# Side-chain preferences of a minibinder against an Actinoplanes SAF domain-containing protein

The starting design is a 93-residue minibinder that rests two helices, and the loop between them, against a SAF domain-containing protein from Actinoplanes. All structures and outcomes described here are computed predictions rather than experimental measurements.

Target sequence, possibly a single domain of the protein: MPSGTVGVPIRLADPTALSLVKPGNRVDLLRLDDKGATTPVAAAALVLTVTGASDPTTGGLLLALPPAEAERAVVTSDHGFAILIRPG

Starting binder sequence: SKEKEKEIKELIKKLKELFKPAVKKFPNEVGKPFLNTLEKLEKEPKFIRLIVYIVQFIMSEINLYYNKMSKDDKKKLKEMKKIHKELVKIYNN

Predicted starting complex, target first:
Amino acid sequence: MPSGTVGVPIRLADPTALSLVKPGNRVDLLRLDDKGATTPVAAAALVLTVTGASDPTTGGLLLALPPAEAERAVVTSDHGFAILIRPG
Amino acid sequence: SKEKEKEIKELIKKLKELFKPAVKKFPNEVGKPFLNTLEKLEKEPKFIRLIVYIVQFIMSEINLYYNKMSKDDKKKLKEMKKIHKELVKIYNN
């Protein structure tokens, strides 16, 4: 786990995206509103693991984020998160 | 306040010690990062919102492994639930 980060569990609004992401990927984390508009909350976060892959209703991502960034990211998300998987 | 931060630090320390025996019931790529995260958050008690969020997720994940727990582990889980409730009270105040 990168220095200065904590592992933050994130559940996606659309869990089918979990099949596209692997540990070691870098992702941008986006918060969704009720109209599907996105607000970026983290950039190039390292994916530590994909949790609960055998059950998509419980699945999510474990992201490495600095604590201050993580605290802002988890404030509220009634409509979930989305990710953009960076090339690499 | 400093008194709240000291209380949060002590609660995380207790939670970490209760969680250590259960960590091997998780996959290594999940359990070890949770334990490491608790160690880091013990040093950062000002992030109460993040602490409550992560502890809530850990408690939720433990249910996936509950049937593999001994009676002693289940007693420790009950204590972890009490600590989570105390952290939520601090967060809400």

On the binder's second helix, Pro33 touches target Leu62, Asn36 lies against target Met1, and Thr37 and Lys40 meet target Val6 while hydrogen bonding to the target backbone at Gly7 and Thr5, respectively. Binder Phe47, in the loop, joins Arg49 and Leu50 of the third helix to cover a helical stretch of the target from Pro67 to Val75. Farther along, binder Tyr53 and Phe57 meet Pro9 on a target strand, and binder Glu61 pairs with target Arg11. Each candidate is made from, and compared with, the best design so far, called the baseline.

1. In our computational screen, Ser60Glu is predicted to strengthen binding. The serine, on the binder's third helix, has no lasting contact with the target, whereas glutamate forms a salt bridge with target Arg11. Its greater reach and negative charge probably explain the gain. The mutation enters the baseline.

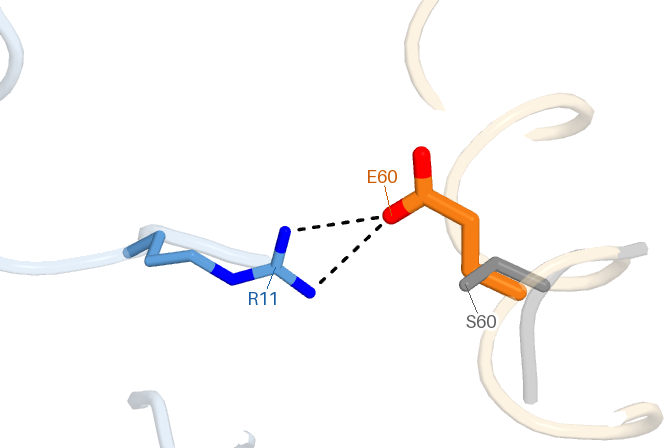
Ser60Glu beside target Arg11, with the old side chain in gray, the new one in orange and the target in blue. These views use one predicted model apiece and draw its polar contacts as dashes; the description keeps to bonds found in a majority of the models.

2. Phe47Arg + Tyr53Lys lowers this binder's predicted affinity sharply. In the baseline, Phe47 lies against target Pro67, Ala68 and Glu71, while Tyr53 contacts target Pro9 and Val74. The candidate cannot be placed reliably on the target. Flexible, charged side chains may be poor substitutes for these rings, though their separate effects are unresolved.

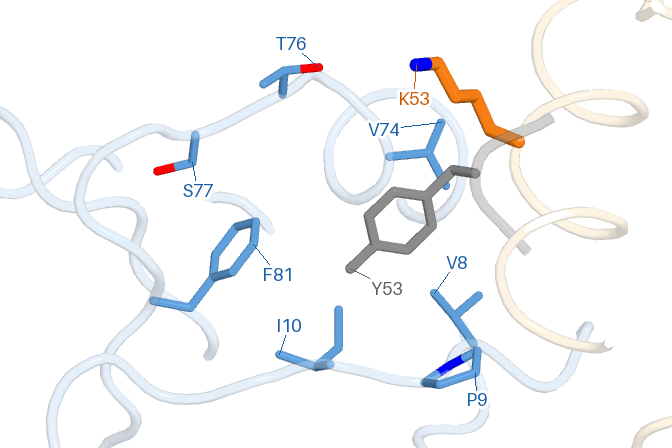
Tyr53Lys with target residues including Pro9, Ile10 and Val74.

3. Once Phe47His is in the sequence, affinity is expected to be far lower. This loop mutation alone leaves the binding arrangement uncertain. Histidine retains a ring but is smaller and more polar, which suggests that target Pro67, Ala68 and the aliphatic part of Glu71 favor a broad, nonpolar face.

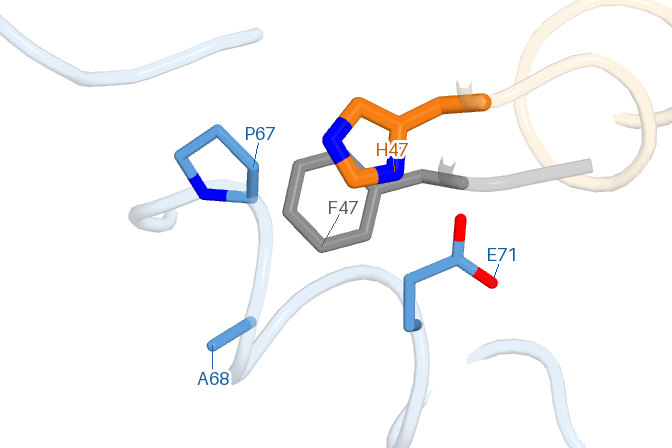
Phe47His beside target Pro67, Ala68 and Glu71.

4. Tyr53Met is predicted to weaken binding greatly. The binder's tyrosine both packs against target Pro9 and Val74 and hydrogen bonds to the Pro9 backbone. With methionine, no dependable complex emerges. Hydrophobicity alone seems insufficient here, although the loss of the ring cannot be separated from that of the hydroxyl.

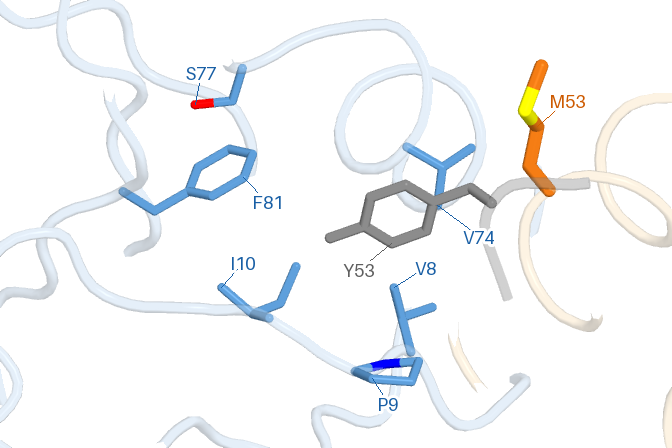
Tyr53Met with target residues including Val8, Pro9 and Val74.

5. Phe47Gln + Glu60Ser lowers modelled affinity by a wide margin. The pair removes the ring covering target Pro67 and Ala68 along with the charge that engages target Arg11, and the binder's placement becomes doubtful. Both losses plausibly contribute, given the earlier single mutations at these positions.

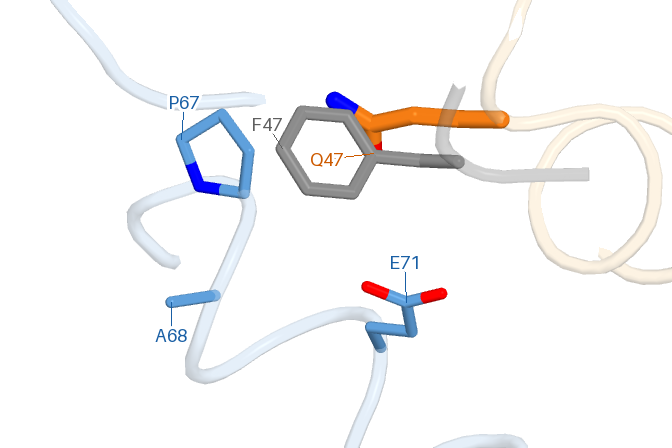
Phe47Gln beside target Pro67, Ala68 and Glu71.

6. With Thr37Tyr in the sequence, computed affinity is much lower. The binder's compact threonine hydrogen bonds to the backbone of target Gly7, on a strand. Tyrosine carries its hydroxyl much farther out and may not fit so close an approach, but there is no trustworthy model of its contacts.

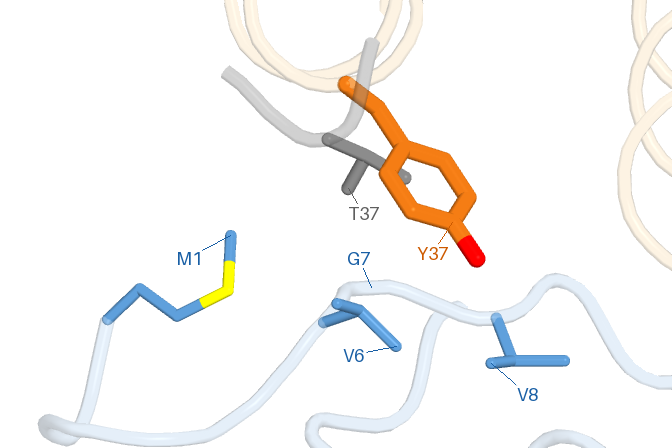
Thr37Tyr near target Met1, Val6, Gly7 and Val8.

7. In our screen, Phe47His + Phe57Tyr is predicted to weaken binding severely. Both mutations add polarity to packed rings, one facing the target helix and the other target Pro9 and Arg11, and no clear binding arrangement results. Because Phe47His is very damaging alone, the candidate says little about tyrosine at position 57.

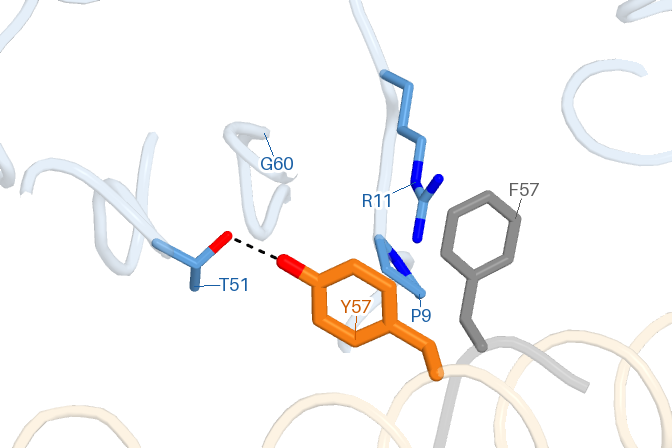
Phe57Tyr near target Pro9, Arg11, Thr51 and Gly60.

8. Thr37Met + Lys40Leu greatly lowers predicted affinity. In the baseline, Thr37 hydrogen bonds to the target backbone at Gly7, and Lys40 does so at Pro2 and Thr5 while leaning on target Met1 and Val6. Neither new side chain can donate such bonds, which may explain why the binder has no secure placement. Neither mutation is tested alone.

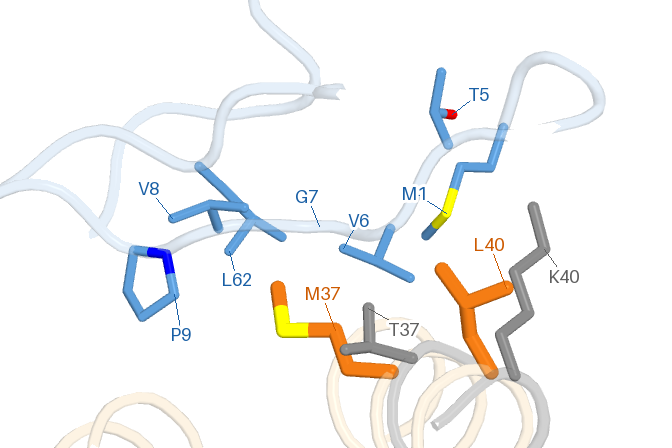
Thr37Met + Lys40Leu, laid onto the earlier design's pose, with target residues including Met1, Thr5, Val6 and Gly7.

9. Once Ile8Val + Pro27Lys is in the sequence, affinity is expected to be higher. Binder position 8 lies in the first helix and position 27 in a loop, and neither engages the target consistently before or after. Elsewhere, binder Lys40 loses its packing with target Met1, so the contacts do not explain the gain. Both mutations enter the baseline, their individual contributions unknown.

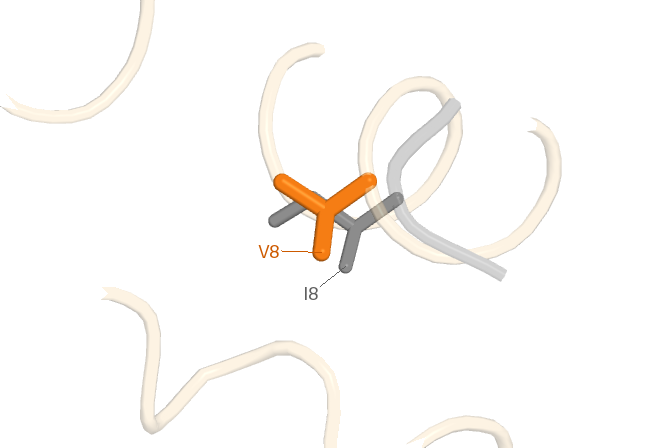
Ile8Val, with no target residue near enough to be drawn.

10. Phe57Leu is predicted to weaken binding substantially. The binder's phenylalanine spans target Pro9 and Arg11, whereas the leucine candidate yields no reliable complex. Leucine is also hydrophobic, so the reach and flat face of the ring probably matter.

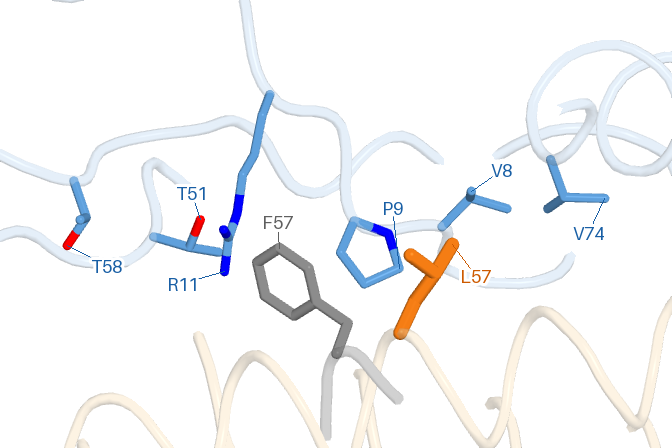
Phe57Leu with target residues including Pro9, Arg11 and Thr51.

11. Phe47Leu + Leu50Tyr lowers computed affinity steeply. Both original residues cover the target helix, with binder Leu50 nestled among target Pro67, Ala70, Glu71 and Val74. The candidate's position on the target is unresolved. Shrinking one side chain while enlarging its neighbor may spoil the fit, but either change could dominate.

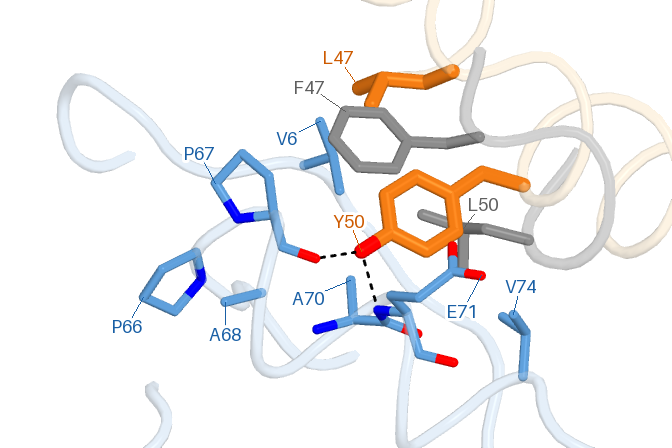
Phe47Leu + Leu50Tyr with target residues including Pro67, Ala70, Glu71 and Val74.

12. With Glu60Tyr in place, predicted affinity is lower. The salt bridge to target Arg11 disappears, and the tyrosine only grazes target Thr58. Binder Arg49 exchanges a backbone hydrogen bond to target Glu71 for a salt bridge with it, which apparently does not compensate.

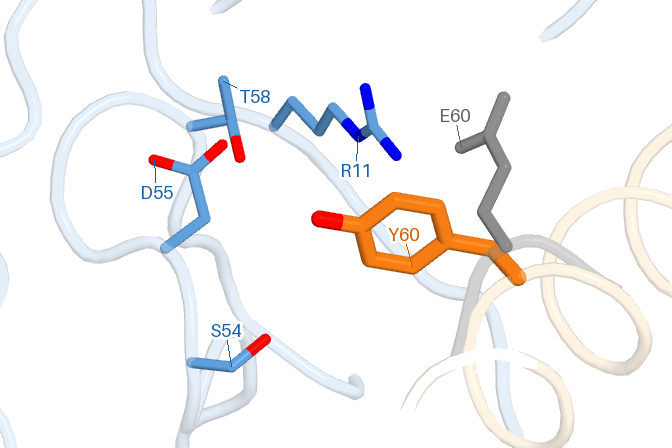
Glu60Tyr near target Arg11, Ser54, Asp55 and Thr58.

13. In our screen, Ile54Met is predicted to weaken binding greatly. The isoleucine, on the binder's third helix, just brushes target Gly7 and Pro9. Methionine packs against that proline, but binder Leu41 loses contact with target Val6, and binder Leu50 with target Pro67. The longer side chain may gain its contact by unsettling the surrounding fit.

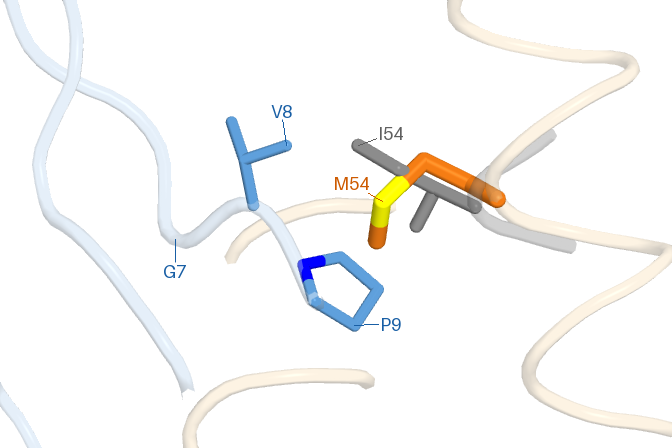
Ile54Met beside target Gly7, Val8 and Pro9.

14. Pro33Ile raises this binder's predicted affinity. Proline touches target Leu62, and isoleucine keeps that contact while also reaching target Leu48. The branched, nonpolar side chain probably covers these strand leucines more fully, and removing proline may also steady the binder's second helix. The mutation enters the baseline.

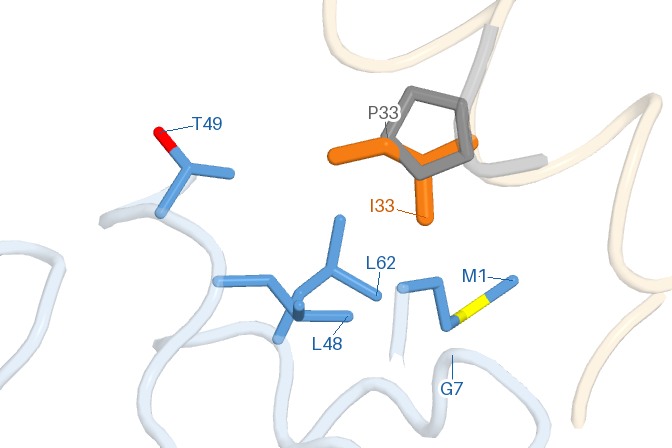
Pro33Ile with target residues including Leu48, Thr49 and Leu62.

15. Once Tyr53Lys + Phe57Asn is in the sequence, affinity is expected to be lower. Lysine still reaches target Val74 but loses both the packing and the hydrogen bond at target Pro9, while asparagine touches Pro9 but not target Arg11. Binder Val30, Phe34 and Arg49 also lose packing, which new hydrogen bonds from binder Lys40 and Ile48 apparently fail to offset. The contacts do not explain why the penalty is milder than for earlier changes at these positions.

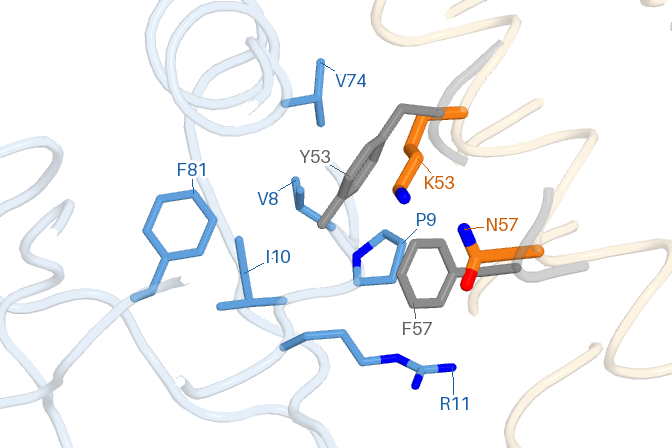
Tyr53Lys + Phe57Asn with target residues including Pro9, Arg11 and Val74.

16. Tyr53Glu is predicted to weaken binding severely. Glutamate retains contact with target Val74 but gives up both interactions with target Pro9. Binder Val30 also loses contact with target Thr51, and binder Arg49 its packing against target Val74 and Val75. A carboxylate seems ill suited to this nonpolar patch and cannot donate the tyrosine's hydrogen bond.

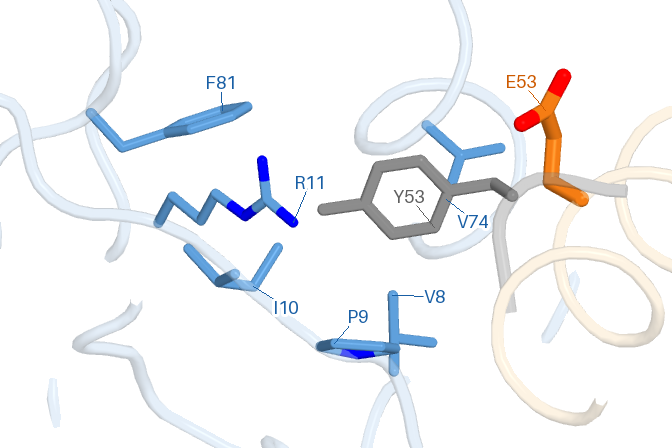
Tyr53Glu with target residues including Pro9, Val74 and Phe81.

17. Glu60Trp lowers modelled affinity. Tryptophan lies against target Arg11, replacing the salt bridge with packing. Since serine and tyrosine also fall short of glutamate, complementary charge appears more useful here than bulk.

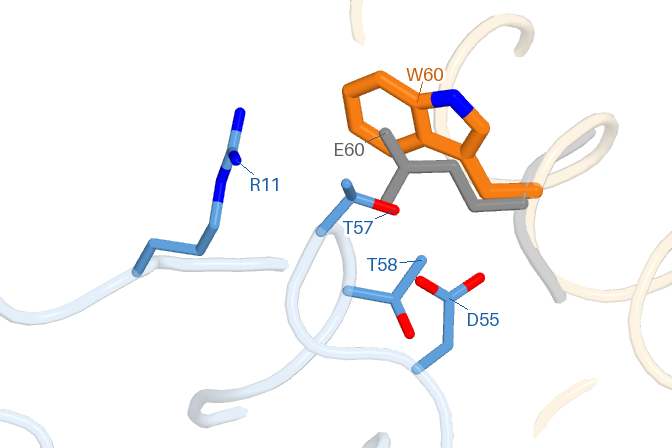
Glu60Trp near target Arg11, Asp55, Thr57 and Thr58.

18. With Glu44Gly in the sequence, predicted affinity is essentially unchanged. The glutamate, in a binder loop, only skims target Pro67, and glycine makes no persistent contact, so little seems to depend on this side chain. The baseline keeps Glu44.

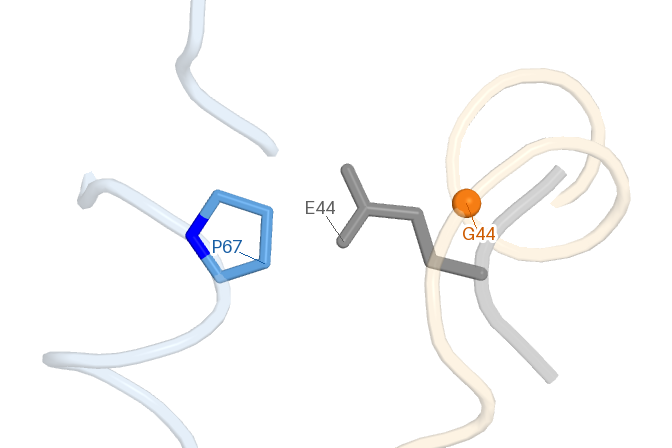
Glu44Gly beside target Pro67.

The best design in the series is candidate 14, which carries Ile8Val + Pro27Lys + Pro33Ile + Ser60Glu. It ranks far above the starting design in the predictions, and its interface is modelled with confidence.

Final binder sequence: SKEKEKEVKELIKKLKELFKPAVKKFKNEVGKIFLNTLEKLEKEPKFIRLIVYIVQFIMEEINLYYNKMSKDDKKKLKEMKKIHKELVKIYNN

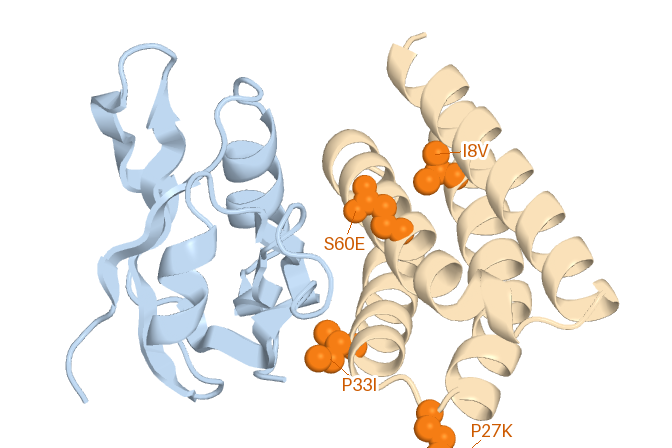
The final complex, with the target in pale blue, the binder in pale orange and the side chains that differ from the start as orange spheres.

Against this target, the predictions favor three aromatic anchors on the binder: phenylalanine at 47 against the target helix, tyrosine at 53 to pack against target Pro9 and bond to its backbone, and phenylalanine at 57 across target Pro9 and Arg11. Around them, they favor a branched hydrophobic residue at 33 for target Leu48 and Leu62, a compact hydrogen-bond donor at 37 for target Gly7, and a negative charge at 60 for target Arg11. Binder Lys40 and Leu50 are well placed and reasonable to keep, although each is changed only alongside another residue. Binder Val8 and Lys27 are supported only as a pair.

The predictions disfavor replacing the anchors with smaller or charged side chains, lengthening the residues at binder positions 37 and 54, and trading the salt bridge at 60 for aromatic bulk. An added contact appears worthwhile when it preserves the surrounding fit.